Editing a nanobody against a bacterial DNA polymerase subunit beta

The target was DNA polymerase subunit beta from bacteria, possibly a single domain of it: MKKTPPSKPRKVKEATIEYAVRKIKVNSAVVRERIPFDPKKIAAFCKRWKISEFSFFGSVLREDFRPDSDVDVLVSFEPNAGWSLFDLVSMQEELEVMFKRKVDLVEKEAIRNPYRRHAILAGREIIHAIN

The starting nanobody, numbered sequentially along the chain, was: QVQLQESGGGLVQAGGSLRLSCAVSGSTFNIRAKGWYRQAPGKQREFVASILFTGTLDYRDSVKGRFTISRDNAKNTVYLQMNSLKPEDTAVYYCNAWARGTGGNAEGTDYWGQGTQVTVSS

Predicted structure:
Amino acid sequence: MKKTPPSKPRKVKEATIEYAVRKIKVNSAVVRERIPFDPKKIAAFCKRWKISEFSFFGSVLREDFRPDSDVDVLVSFEPNAGWSLFDLVSMQEELEVMFKRKVDLVEKEAIRNPYRRHAILAGREIIHAIN
Amino acid sequence: QVQLQESGGGLVQAGGSLRLSCAVSGSTFNIRAKGWYRQAPGKQREFVASILFTGTLDYRDSVKGRFTISRDNAKNTVYLQMNSLKPEDTAVYYCNAWARGTGGNAEGTDYWGQGTQVTVSS
Repeated sequence: MKKTPPSKPRKVKEATIEYAVRKIKVNSAVVRERIPFDPKKIAAFCKRWKISEFSFFGSVLREDFRPDSDVDVLVSFEPNAGWSLFDLVSMQEELEVMFKRKVDLVEKEAIRNPYRRHAILAGREIIHAIN
Repeated sequence: QVQLQESGGGLVQAGGSLRLSCAVSGSTFNIRAKGWYRQAPGKQREFVASILFTGTLDYRDSVKGRFTISRDNAKNTVYLQMNSLKPEDTAVYYCNAWARGTGGNAEGTDYWGQGTQVTVSS
């Protein structure tokens, strides 16, 4: 006989985090004004590296983005892509040339801290996705 | 500082070939990409080809299959082999190198050569 699970906590904390991130989020047109990129080149990069979702997150989406700021990129891979850490470095270097600046490449499925993972996912701007 | 010197331009008939060279000198440690751009009169400078430190190649669609970028790391030289040249390939060709930022500065630096003229006659 199963106990009735407790009702979900109100989404106050999740809504507060989501609200704060969304309040400073800008659309993809603003990101293009801050860093040069070609959506077709992003799509080709994603196809070549079997990336199922490509997103920006972090300061590039906020008003406090500076010319000397890194660009934070979040990726998910197609199932069974099988990339090594060396491959991730190669992806990061290609993006750095494309964006003409340092890039912090983060794999979504490798994020272990659930609060960090939730904050990043709630605030991200998806640029390219399949399925 | 990084210095770039192009050579190998000239006049060639349509269908012909040229090989451009770019000697790269100076403080090259942070260079992560080298490439070629071109500019025709009255037009914006446009990307032609690049080679990344990792060996990854990229080309403008209109030159794929006709142009080949390559490098000789021992000579710090990058090349552009241009085959099946067309009049629309006429431009000044610029060598480019991009260096990753140092310290707390995330923004990298583009370095440019002086350019070499390529003219393709009908």

All structures and binding effects described here came from a model, and experiments might show something different.

The first variant, T56Y in CDR2, outperformed the starting design in silico. The threonine had packed against the target's E94 and hydrogen-bonded to it. Tyrosine kept the packing and gave up that bond, but reached the target's R48, where it both packed and formed a hydrogen bond. Its longer reach probably helped by engaging two helical residues at once. This variant became the parent sequence, the base for further edits.

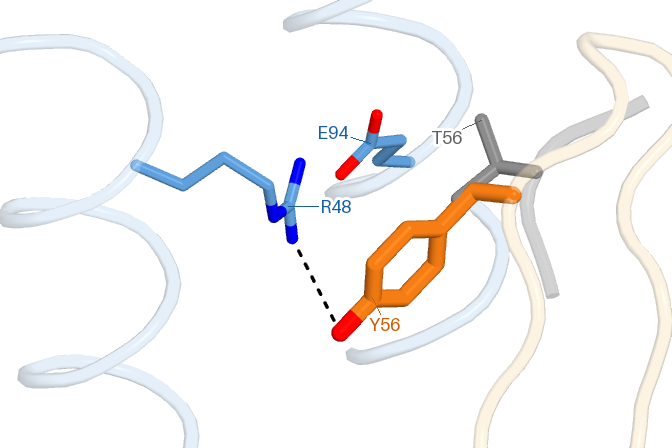
T56Y is shown with the old side chain in gray, the new one in orange, and target residues R48 and E94 in blue. Throughout, dashed lines are the polar contacts of just the one model drawn; the description keeps to bonds found in a majority of the models.

With R100S in CDR3, the modelled interaction became much weaker. The binder's arginine had formed a salt bridge with the target's E96 and lain against both E96 and K102, despite sharing the lysine's charge. The serine variant could not be placed reliably. Serine has neither the charge nor the length for those contacts, which likely explained the drop, and the edit was discarded.

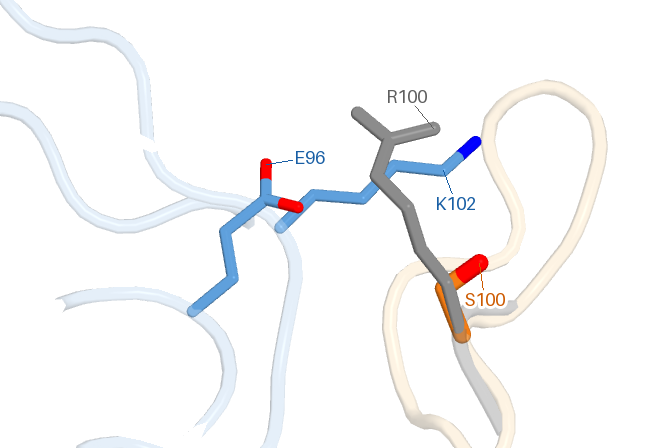
R100S is laid onto the parent's pose near target residues E96 and K102.

W98Y, also in CDR3, underperformed the parent sequence in silico. Tryptophan had rested on the target's E96, V97 and K100, whereas the model was unsure where the tyrosine variant sat. An aromatic ring alone was evidently not enough, perhaps because the broader indole covered more of the valine and its neighbours. W98 stayed.

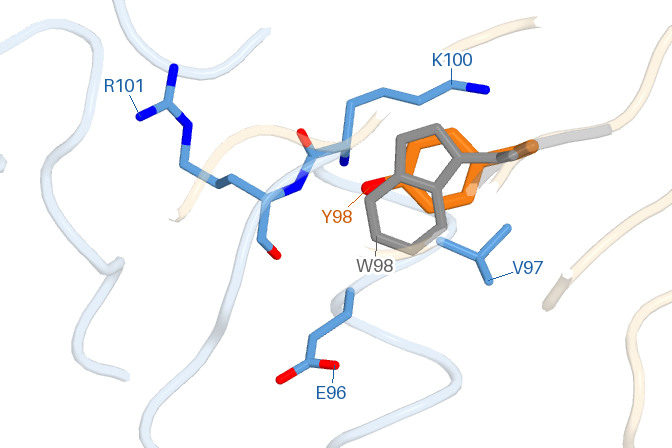
W98Y is shown with target residues E96, V97, K100 and R101.

The CDR3 edit N105Y made binding far less likely, by the model. Asparagine had only grazed the target's D68 and K102, and tyrosine left no dependable binding geometry. Such faint contacts did not explain the result, though a bulky ring might have disturbed the adjacent binder residue A106, whose backbone hydrogen-bonded to both. The edit was dropped.

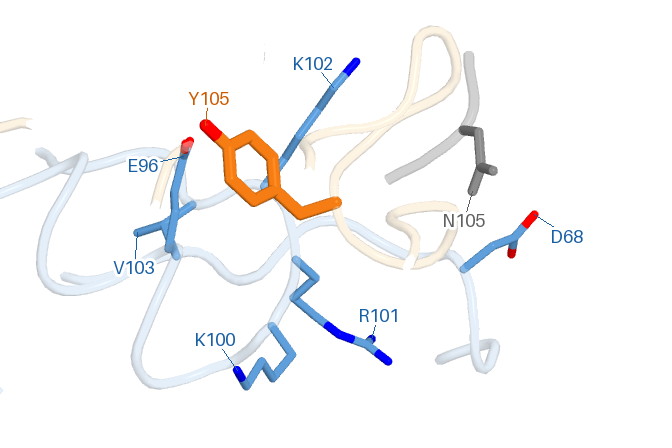
N105Y is laid onto the parent's pose near target residues D68, E96, K100, R101, K102 and V103.

D110F greatly weakened the modelled interaction. This CDR3 aspartate had made a salt bridge with the target's K100, and with phenylalanine the predicted complex became uncertain. A nonpolar ring cannot supply the negative charge that paired with the lysine, a plausible cause of the loss. The aspartate was retained.

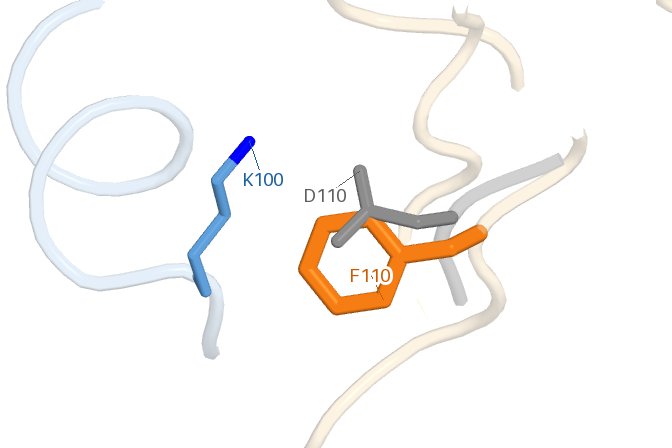
D110F is laid onto the parent's pose beside target residue K100.

The next variant, G108L in CDR3, underperformed by a wide margin in silico. Glycine had formed a backbone-to-backbone hydrogen bond with the target's K100, while the leucine variant had no trustworthy placement. Glycine permits close approach and unusual backbone angles, so leucine may have crowded the site or reshaped the loop. It was not kept.

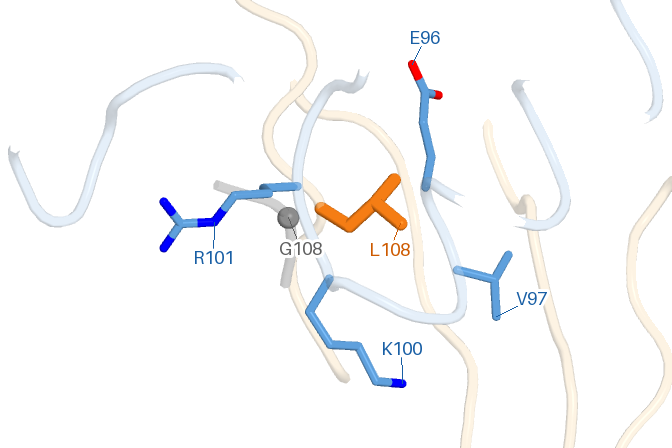
G108L is laid onto the parent's pose near target residues E96, V97, K100 and R101.

After R32N in CDR1, the nanobody was much less likely to bind, by the model. Arginine had made only marginal contact with the target's E93 and V97, yet the asparagine variant could not be docked with confidence. The direct contacts were too slight to account for this, although attraction to the acidic helix may have mattered. R32 remained.

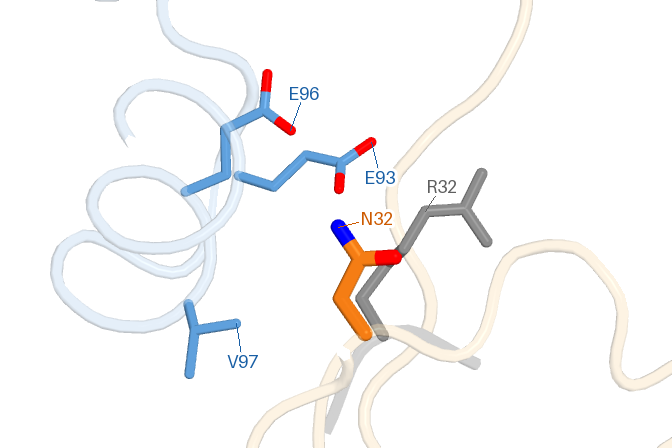
R32N is shown with target residues E93, E96 and V97.

L52F/E107R, spanning CDR2 and CDR3, made the modelled interaction much stronger. The binder's L52 had packed on the target's E94 and V97, and phenylalanine extended this to M98, a good nonpolar partner for a ring. The binder's E107 had lain against the target's P67 and D68 and formed a salt bridge with R101. Arginine touched all three but put like charges close together, so its contacts offered no obvious advantage.

Elsewhere, the binder's T54 gained a hydrogen bond to the target's E94, and D58 packed against the target's K41. The binder's Y56 lost its bond to R48 and its packing on E94, and A106 no longer packed on D68. This variant alone could not divide the credit between the two edits, and both entered the parent sequence.

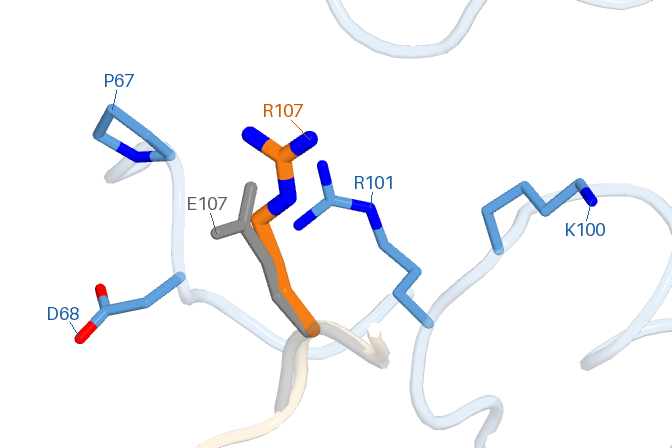
E107R is shown with target residues P67, D68, K100 and R101.

A33L in CDR1 fell far short of the new parent sequence in silico. Alanine had packed against the target's V97, and leucine gave no reliable complex. The binder's F52 and W98 also converged on that valine, so there was probably little room for more than a methyl group. Alanine stayed.

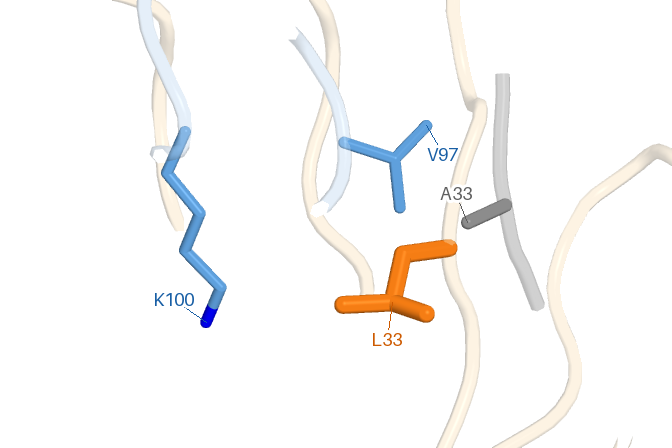
A33L is shown with target residues V97 and K100.

By the model, the CDR2 edit F53R made binding more likely. Phenylalanine had scarcely reached the target's E93, whereas arginine formed a salt bridge with it, and the binder's R32 now packed on E93 too. A flexible, positive side chain appeared to suit this glutamate better than a nonpolar ring. The edit joined the parent sequence.

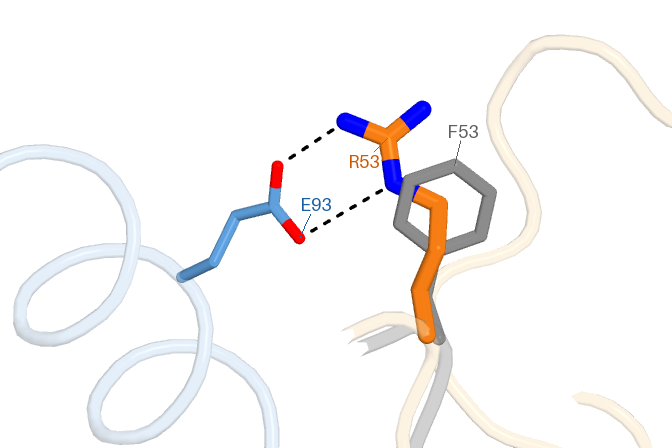
F53R is shown with target residue E93.

The modelled interaction was much weaker for F52A/D110E. In place of phenylalanine's packing on the target's E94, V97 and M98, alanine only brushed V97. The binder's E110 kept the negative charge but hardly met the target's K100, losing the salt bridge. The binder's Y56 regained its bond to R48 and its packing on E94, but R32 stopped packing on E93, and T54 lost its packing on S90 and its bond to E94. Either edit could have been responsible, and neither was kept.

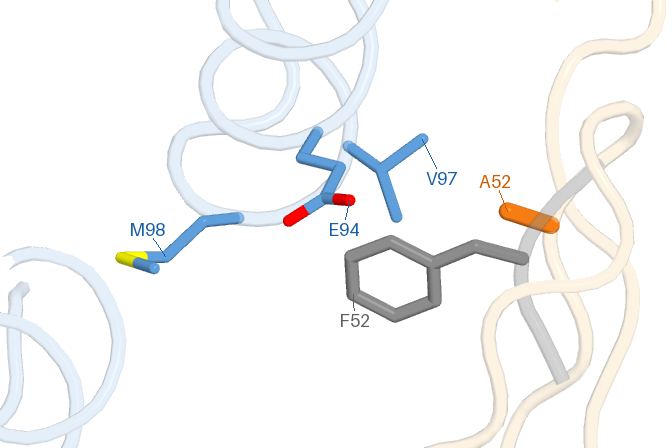
F52A is shown with target residues E94, V97 and M98.

R107E, a reversion in CDR3, underperformed heavily in silico. In the parent sequence, arginine had packed on the target's P67 and sat near the like-charged R101. Glutamate might have restored the earlier salt bridge, but the model found no convincing arrangement. This isolated position 107 and showed that arginine was preferred in this background, for reasons the contacts did not reveal. R107 stayed.

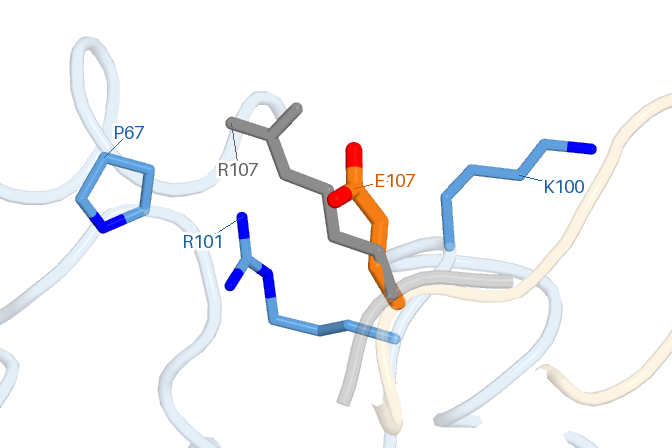
R107E is laid onto the parent's pose near target residues P67, K100 and R101.

G101K in CDR3 left the modelled interaction essentially unchanged. The binder's glycine had only skimmed the target's K102, and lysine found no lasting partner. The neighbouring binder residue R100 lost its packing on E96 and K102 but also moved away from K102's positive charge, changes that may have offset each other. The parent sequence was left as it was.

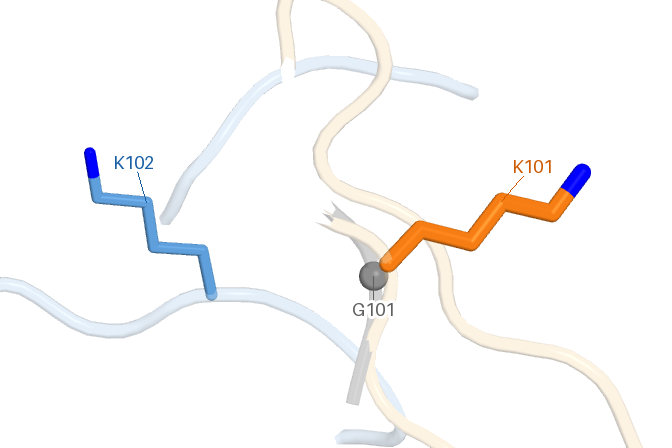
G101K is shown with target residue K102.

Y59I in CDR2 was about as likely to bind as the parent sequence, by the model. Neither tyrosine nor isoleucine made consistent contact with the target, which probably explained the indifference. The edit was not adopted.

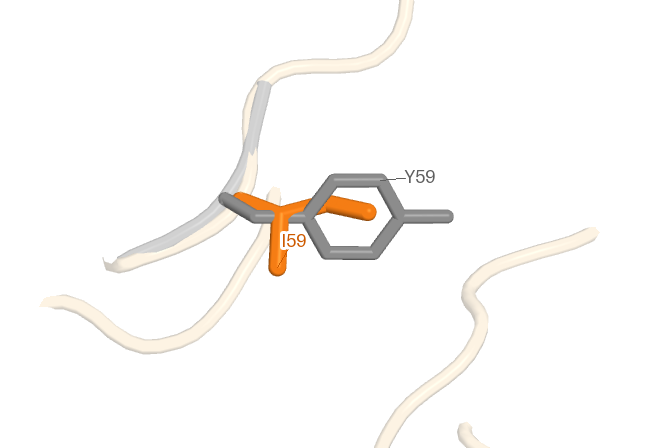
Y59I is shown with no target residue close enough to draw.

F52I in CDR2 underperformed in silico. Isoleucine still packed on the target's E94 and V97 but lost phenylalanine's contact with M98. The binder's Y56 recovered its bond to R48 and its packing on E94, while T54 lost both its bond and its packing with E94, and R32 no longer packed on E93. Leucine, alanine and isoleucine had all missed M98, suggesting that the ring's reach was what set it apart. F52 was retained.

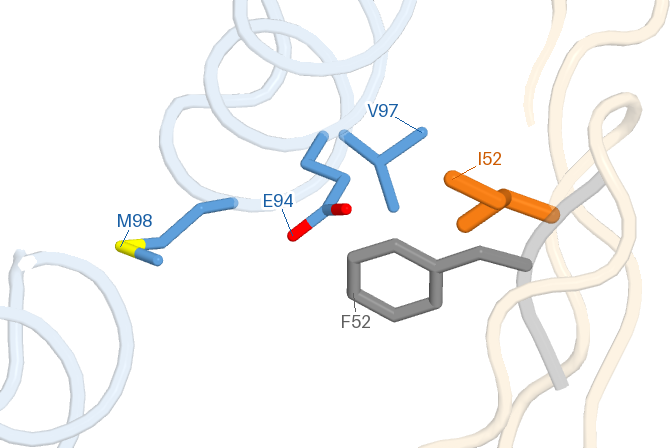
F52I is shown with target residues E94, V97 and M98.

The best design overall carried L52F/F53R/T56Y/E107R. It far outperformed the starting nanobody in silico, and its interface was predicted with confidence.

Its sequence was: QVQLQESGGGLVQAGGSLRLSCAVSGSTFNIRAKGWYRQAPGKQREFVASIFRTGYLDYRDSVKGRFTISRDNAKNTVYLQMNSLKPEDTAVYYCNAWARGTGGNARGTDYWGQGTQVTVSS

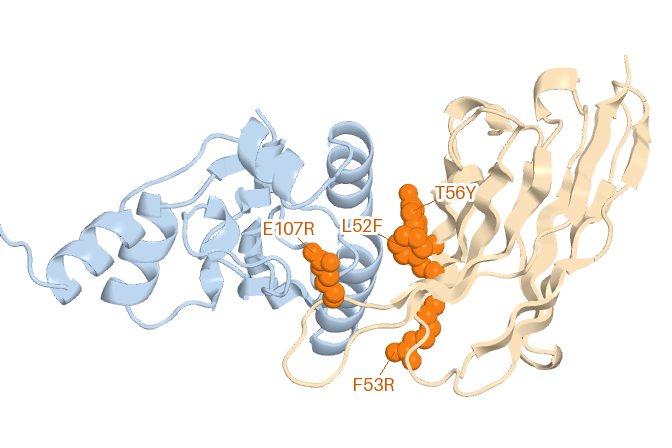
The final complex is shown with the target in pale blue, the binder in pale orange, and side chains that differ from the start as orange spheres.

Against this target, the predictions favored nonpolar packing around V97, with tryptophan at binder position 98, a small alanine at 33, and phenylalanine at 52 reaching M98. They favored polar partners around that core: the binder's R32 and R53 for the target's E93, R100 for E96, and D110 for K100. The binder's T54 bonded to E94 and Y56 rested on R48, while D58 and the framework residue D61 paired with the target's K41 and K40, though T54, D58 and D61 were never varied.

In CDR3, where G103 and A106 made backbone hydrogen bonds to the target, the predictions favored keeping N105 and G108, and preferred arginine at 107 despite the nearby positive charge. They disfavored added bulk at binder positions 33, 105 and 108, smaller side chains at 52 and 98, and loss of charge at 32, 100 and 110. Positions 59 and 101 each tolerated the one replacement tried, with no predicted gain.